The target was a transcriptional regulator of the HxlR family from Halobacteria, and the sequence used may represent just one domain of the protein.

Target sequence: MAETPDSATETADSSSPGHDCLCPLGGVMDLLSRRYAMQLVCVVDAIGPARYGDIEATFEEVSSSTLSTRLEELVDAGILSREQYDEIPPRVEYELTETGEELGERLEPLLRWAEEIDETELATGQSKER

The site was mostly helical and rich in acidic residues. It included the target's stretch from Q39 to I47, a loop at G48 to A50, the segment from D54 to E61, and helical residues between E101 and E115. The binder was a nanobody of 116 residues, numbered sequentially along the chain and not by an antibody scheme.

Starting nanobody: QVQLQESGGGLVQAGGSLRLSCVASGRISENTLFVWFRQAPGKERKFVAAIYKGLKMYAESVKGRFTISRDNAKNTVHLQMNSLKPEDTAVYYCHSRGRGSPDGYWGKGTQVTVSS

The predicted pose of the binder on its target:
């Protein structure tokens, strides 16, 4: 909530350029928060080097433009590398970079913890603790 | 090499539940991607759900009704299917993929039939 008049300093800006919020999403965190970004890192970690069609097979309900945009963003951020081989037709493959591999390693504990939370919630039906 | 065997299919009334299992044998690691696909008669095989480490992904048509899970101790992946509908009728296939095997491995499938 923007706190307008007398708290204007705070309300003028939870969204100010250059200010941190309590949960900043700058840099790599902003990219990972985008739809399918984390899933793409995980799929390429699992099956790379992989062609676009191999990756698309896991993302049935994603438009080609959305998937291509996400892949391009991950390449531009240095998380994935895109290699084109001189074949007919040209073969293009995606693979994690060294930075992407490090990202995957740092995400792994979070992903395991999230799986444990989901299993506990399903078993008890309503638990959201931990 | 990986071998996959599905089980748990059958005939169930609409609104009912089934739990599918896929037991994997052979060379399996924590880095193996598991996917459930389904194929209705005369239709293309379609994505249902996937699990990689802690990440779970679902087709829109099954979100909120199906849950994928993995038991690493038993090399088993489960698909809990609740609130089943006749359109869920299909052969369900377990699929696994890993580095160096981008084509992956497929199970033989298990039939799920949901009657009205």
């Amino acid at each position: 909530m923007a706190e307008t008049p007398d708290s204007a300093t705070e309300t003028a800006d939870s969204s100010s350029p250059g200010h941190d919020c309590l949960c900043p999403l700058g840099g790599v965190m902003d990219l990972l928060s985008r739809r399918y970004a984390m899933q793409l890192v995980c799929v390429v970690d699992a099956i790379g080097p992989a062609r676009y069609g191999d990756i698309e097979a896991t993302f049935e309900e994603v438009s080609s433009s959305t998937l291509s945009t996400r892949l391009e963003e991950l390449v531009d951020a240095g998380i994935l590398s895109r290699e084109q081989y001189d074949e007919i037709p040209p073969r293009v493959e995606y693979e994690l970079t060294e930075t992407g591999e490090e990202l995957g390693e740092r995400l792994e504990p979070l992903l395991r913890w999230a799986e444990e939370i989901d299993e506990t919630e399903l078993a008890t039906g309503q638990s959201k603790e931990r | 090499q990986v071998q996959l065997q599905e089980s748990g299919g059958g005939l169930v009334q609409a609104g009912g539940s089934l739990r599918l299992s896929c037991v994997a044998s052979g060379r399996i690691s924590e880095n193996t991607l598991f996917v459930w696909f389904r194929q209705a008669p005369g239709k293309e095989r379609k994505f249902v759900a996937a699990i990689y480490k802690g990440l779970k992904m679902y087709a829109e048509s099954v979100k909120g009704r199906f849950t994928i899970s993995r038991d690493n101790a038993k090399n088993t992946v489960h698909l809990q299917m609740n609130s089943l509908k006749p359109e869920d009728t299909a052969v369900y296939y377990c699929h696994s993929r890993g580095r160096g095997s981008p084509d992956g491995y497929w199970g033989k499938g298990t039939q799920v039939t949901v009657s009205s």

None of these nanobodies was made or tested, so every structure and outcome is a prediction. Each design added a mutation to the incumbent, the best design up to that point, and was compared with it.

## Design 1: P102I

P102, in the binder's CDR3, only grazed the target's D54. With isoleucine there, the design ranked worse, and the starting nanobody remained the incumbent. The variant could not be placed reliably on the target. So faint an original contact explained little, though proline's rigid ring may have helped to shape the loop.

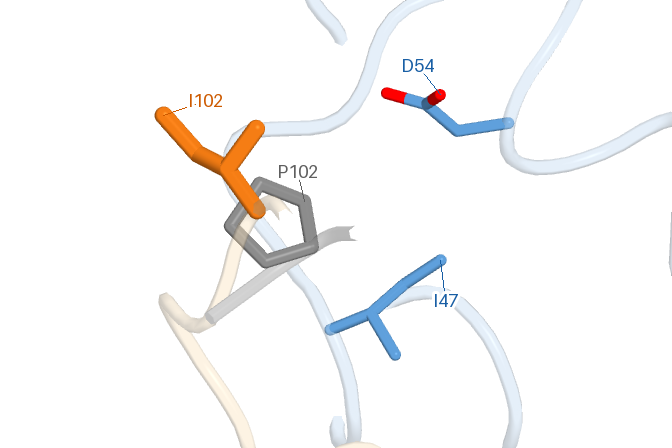
P102I laid onto the earlier pose near the target's I47 and D54, with the old side chain gray, the new one orange and target residues blue. Dashes in these pictures mark polar contacts in a single prediction; the text goes by what most predictions agree on, which may be fewer bonds.

## Design 2: L33F

The binder's L33, in CDR1, rested against the target's I47. Phenylalanine ranked better, and L33F was carried forward. The ring lay against both A46 and I47, probably covering this nonpolar patch more fully than leucine had. Elsewhere, the binder's K56 gained a salt bridge to the target's E115, and its G100 a backbone hydrogen bond to G48, while its R99 lost a salt bridge to E95.

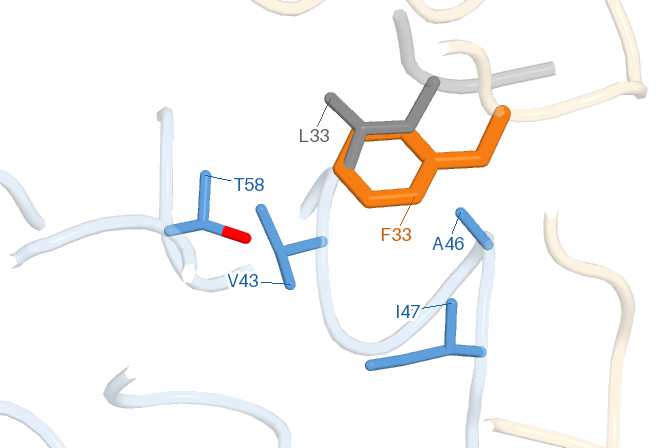
L33F beside the target's V43, A46, I47 and T58.

## Design 3: Y52F

In CDR2, Y52 lay against the target's C42, D45 and A46 and formed a hydrogen bond to D45. Removing its hydroxyl gave a design that ranked far worse, so tyrosine stayed. No dependable pose emerged, which suggested that this particular incumbent relied on the hydrogen bond to settle into place.

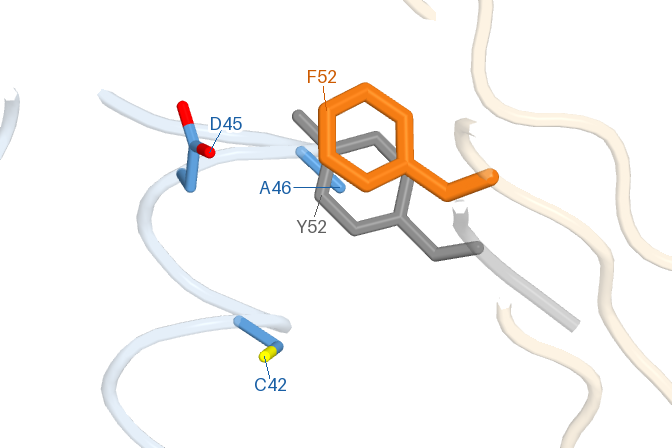
Y52F with the target's C42, D45 and A46.

## Design 4: R99H

R99 of CDR3 formed salt bridges with the target's D45 and E101, along with hydrogen bonds to the backbone of D45 and A46. The histidine variant ranked far worse and was discarded. Its position on the target was uncertain. Histidine is shorter than arginine and mostly uncharged at neutral pH, so it probably could not link the acidic side chains.

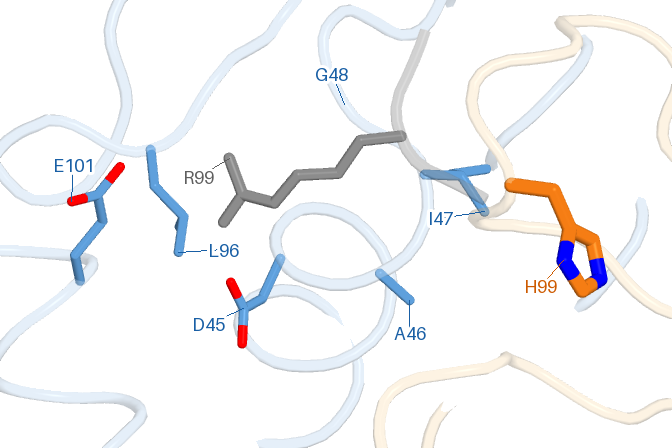
R99H overlaid on the earlier pose, among target residues including D45, A46 and E101.

## Design 5: K53Y

The binder's K53, in CDR2, paired its charge with the target's D45 and leaned against E108. Tyrosine ranked far worse than the incumbent, and the prediction gave no trustworthy arrangement of the complex. A flexible, positive side chain suits a space between carboxylates, and a bulky neutral ring was likely a poor substitute.

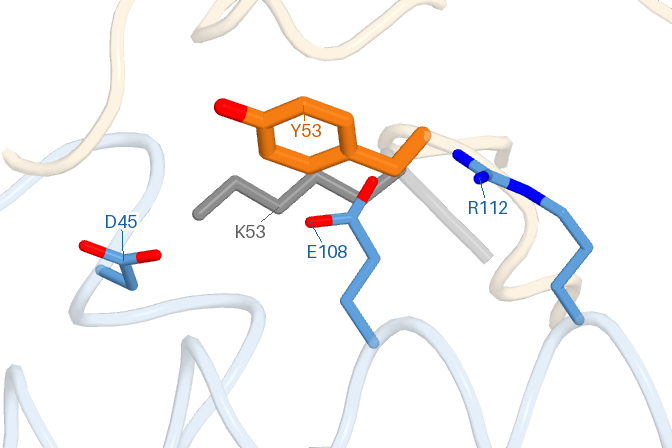
K53Y overlaid on the earlier pose, near the target's D45, E108 and R112.

## Design 6: F33Y

This mutation added a hydroxyl to the binder's F33, whose ring contacted the target's A46 and I47. The result ranked far worse, and phenylalanine was retained. The pose shifted, leaving Y33 against A46 alone, while the binder's L55 and M57 lost their respective contacts with the target's Q39 and T58. The patch apparently welcomed a nonpolar ring but not the extra length and polarity of a hydroxyl, which is costly to bury without a partner.

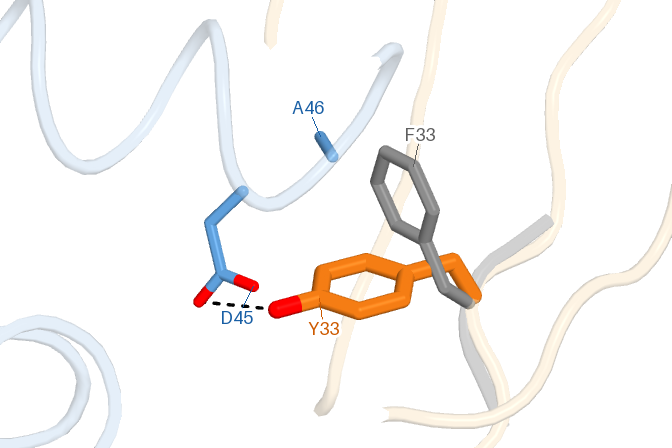
F33Y near the target's D45 and A46, with the old binder laid onto the new pose.

## Design 7: G54A

G54, in CDR2, made only glancing contact with the target's L111, R112 and E115. Alanine ranked far better, making L33F/G54A the incumbent. The new methyl group nestled against L111 and R112, and the binder's M57 exchanged its contact with the target's V43 for one with F59. The methyl probably filled a small gap, and replacing glycine may also have steadied the loop.

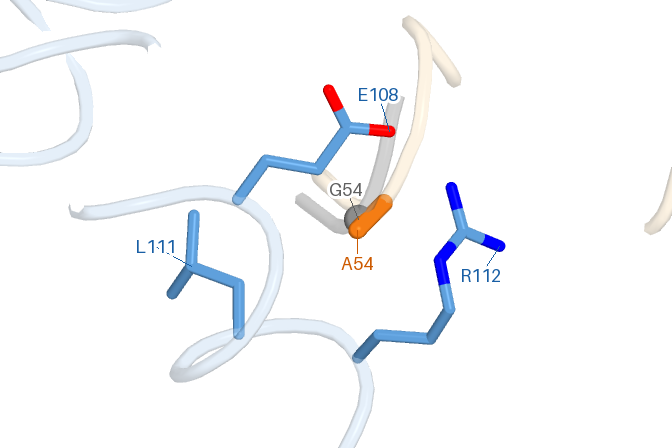
G54A facing the target's E108, L111 and R112.

## Design 8: P102R

The binder's P102, still at the fringe of the target's D54, was changed to arginine. This design ranked far worse and was dropped. R102 formed a salt bridge with the target's E95, but in a different pose, so the charge pair was not simply added to the existing interface. That both isoleucine and arginine fared poorly pointed to a possible structural role for proline.

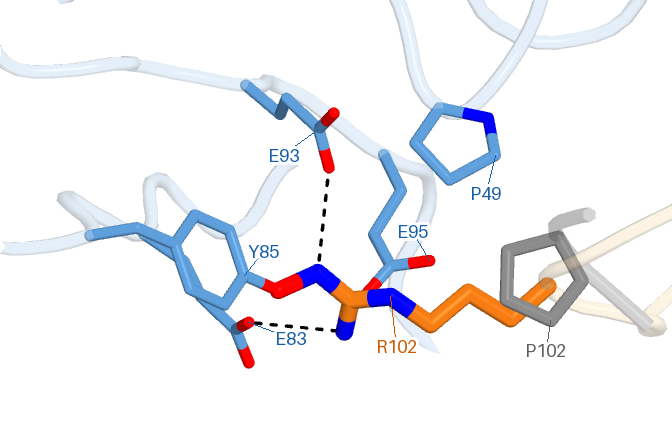
P102R near the target's P49, E93 and E95, with the old binder laid onto the new pose.

## Design 9: K56R

K56 of CDR2 lay along the target's E115 and formed a salt bridge with it. Arginine ranked about the same, so the incumbent kept its lysine. R56 only brushed E115. Evidently the close pairing was dispensable, perhaps because a positive charge remained near this acidic surface.

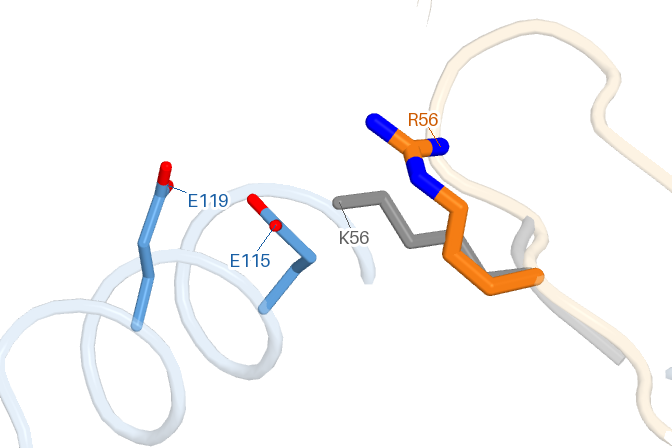
K56R alongside the target's E115 and E119.

## Design 10: K56S

The same lysine, with its salt bridge to the target's E115, was next replaced by serine. The design ranked worse and was not kept. Like arginine, serine had little contact with E115, so the missing salt bridge could not alone explain the difference. The likelier requirement was a long, positively charged side chain in the vicinity.

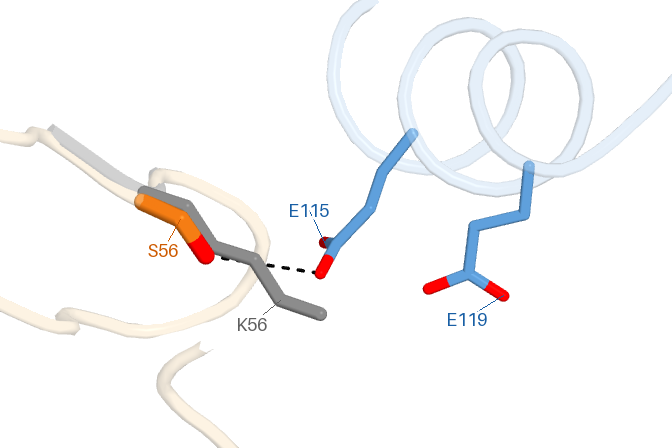
K56S alongside the target's E115 and E119.

## Design 11: G100Y

By this point the binder's G100, in CDR3, merely skirted the target's I47, G48 and P49. Introducing tyrosine left the ranking essentially unchanged, and glycine stayed. The ring settled against P49, and the residue formed a hydrogen bond to the target's E95. There was room for a large side chain, but the contacts did not explain why it brought no gain.

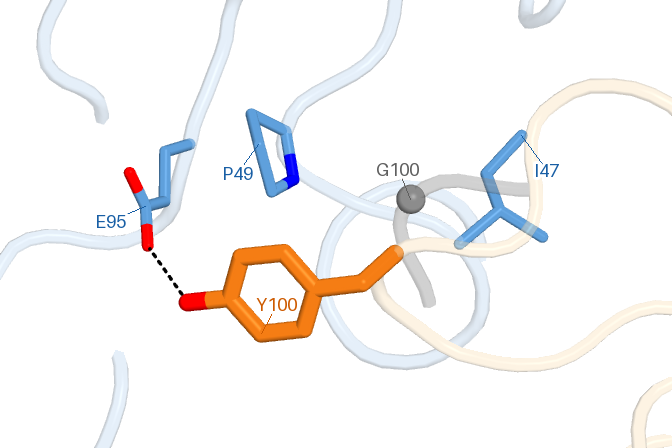
G100Y with the target's I47, P49 and E95.

## Design 12: G98T

Another CDR3 glycine, G98, lightly touched the target's A46 and I47. The threonine variant ranked level with the incumbent, which was retained. T98 did no more than graze A46, so the added side chain seemed to be accommodated without contributing to the interface.

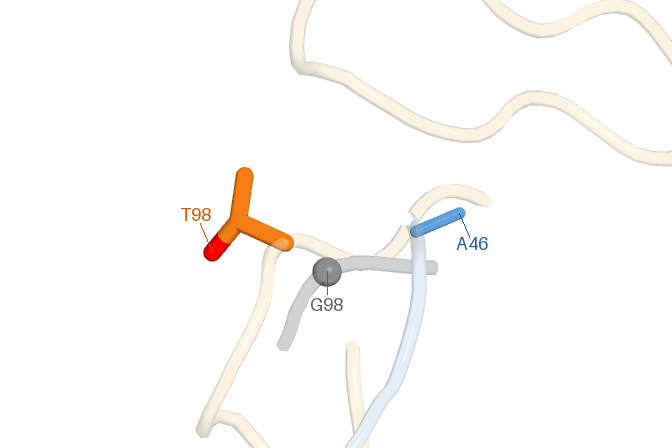
G98T near the target's A46.

## Design 13: R97S

R97 of CDR3 rested on the target's I47; the salt bridge it had made with D54 in the starting complex was no longer present. Serine ranked better, and L33F/G54A/R97S became the incumbent. S97 itself hardly reached I47, but the binder's F33 and V35 now met the target's T58, and its P102 met I47. Removing a bulky side chain that lacked a charge partner across the interface probably let its neighbors sit closer to the target.

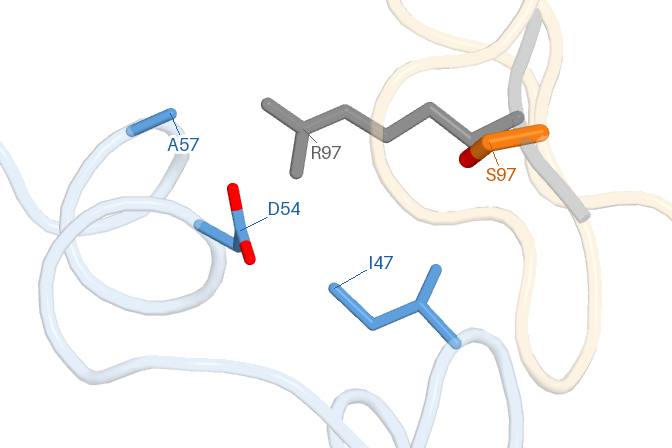
R97S near the target's I47, D54 and A57.

## Design 14: L55G

The binder's L55, in CDR2, was tucked against the target's Q39 and C42. With glycine in its place, the design ranked far worse and was rejected. No reliable complex was predicted. Losing the side chain presumably left this helical surface uncovered and may also have made the loop too flexible.

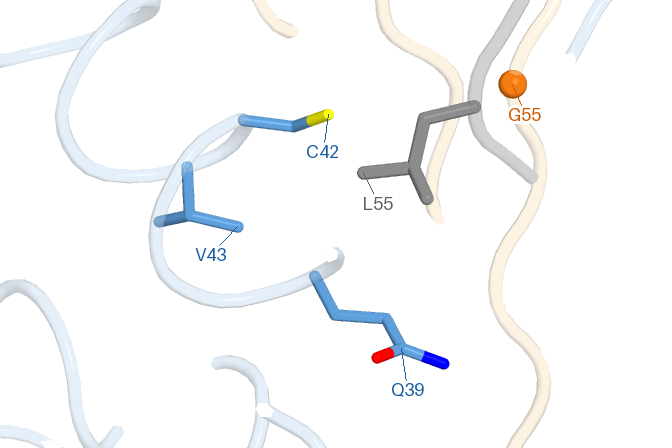
L55G overlaid on the earlier pose, by the target's Q39, C42 and V43.

## Design 15: M57Y

M57 of CDR2 contacted the target's Q39, T58 and F59. Exchanging it for tyrosine produced a design that ranked far worse, so methionine remained. The variant's placement was too uncertain for its contacts to be interpreted. Methionine can bend to fit an irregular space, whereas tyrosine's rigid ring may have been too wide or too polar at its tip.

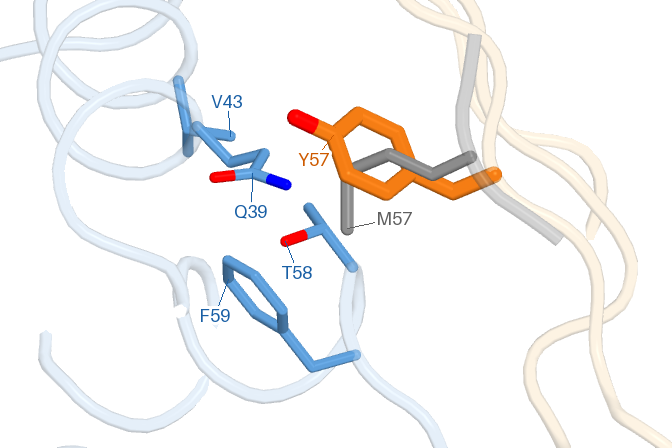
M57Y among the target's Q39, V43, T58 and F59.

## Design 16: Y52F

Y52F was tried again, now in the presence of G54A and R97S. The binder's Y52 still contacted the target's C42, D45 and A46, with a hydrogen bond to D45. This time phenylalanine ranked about the same, and the incumbent was left in place. F52 kept its contacts with D45 and A46 but lost C42 and the hydrogen bond. The binder's P102 gained contact with the target's A50, while its E30 lost a salt bridge to R112 and its L55 parted from Q39.

The improved interface may have held the pose well enough to spare the hydroxyl, although the effects of G54A and R97S on this tolerance were not separated. The cost of a mutation thus depended on the sequence around it.

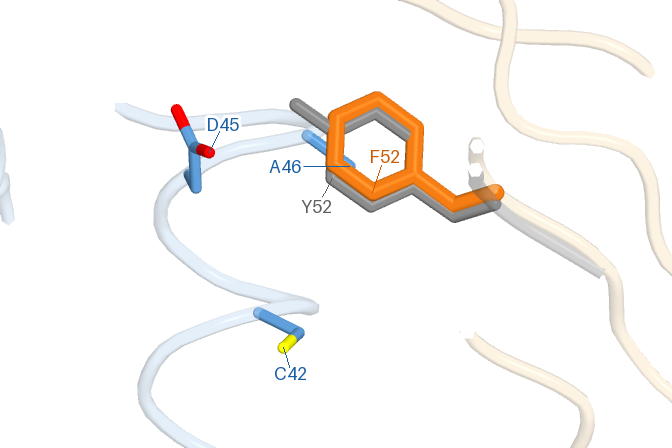
Y52F in the later background, with the target's C42, D45 and A46.

## The resulting nanobody

The best design was L33F/G54A/R97S. It ranked far better than the starting nanobody, and its interface was predicted with confidence.

Final sequence: QVQLQESGGGLVQAGGSLRLSCVASGRISENTFFVWFRQAPGKERKFVAAIYKALKMYAESVKGRFTISRDNAKNTVHLQMNSLKPEDTAVYYCHSSGRGSPDGYWGKGTQVTVSS

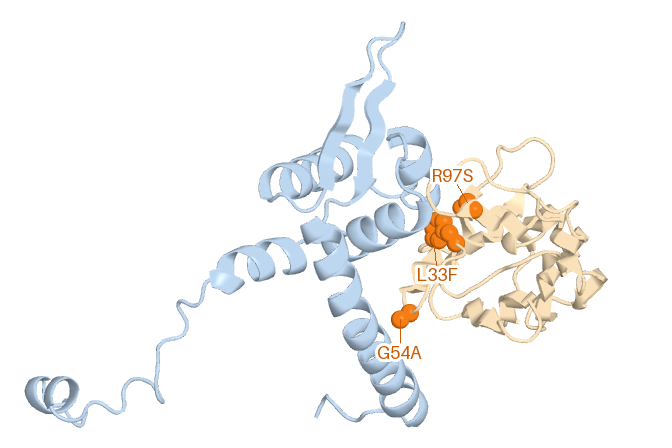
The whole final complex, with the target pale blue, the binder pale orange and the side chains that differ from the start as orange spheres.

## What the target wanted from a binder

The predictions favored close nonpolar packing by side chains of the appropriate size. Phenylalanine at binder position 33 covered the target's V43, A46, I47 and T58, and alanine at 54 fitted against L111 and R112. The binder's L55 and flexible M57 covered the surface formed by Q39, C42, T58 and F59. An aromatic ring at binder position 52 lay over the target's D45 and A46, with tyrosine the safer choice because it served in both backgrounds.

Positive charge was favored where it faced acidic residues: the binder's K53 at the target's D45, R99 at D45 and E101, and lysine or arginine at 56 near E115. In CDR3, a small serine was preferred to arginine at 97 and proline was best retained at 102, while the substitutions at 98 and 100 made little difference.

The changes to avoid, by these predictions, were tyrosine at binder position 33 or 57, loss of the side chain at 55, replacement of the basic residues at 53, 56 or 99 with neutral ones, and isoleucine or arginine at 102.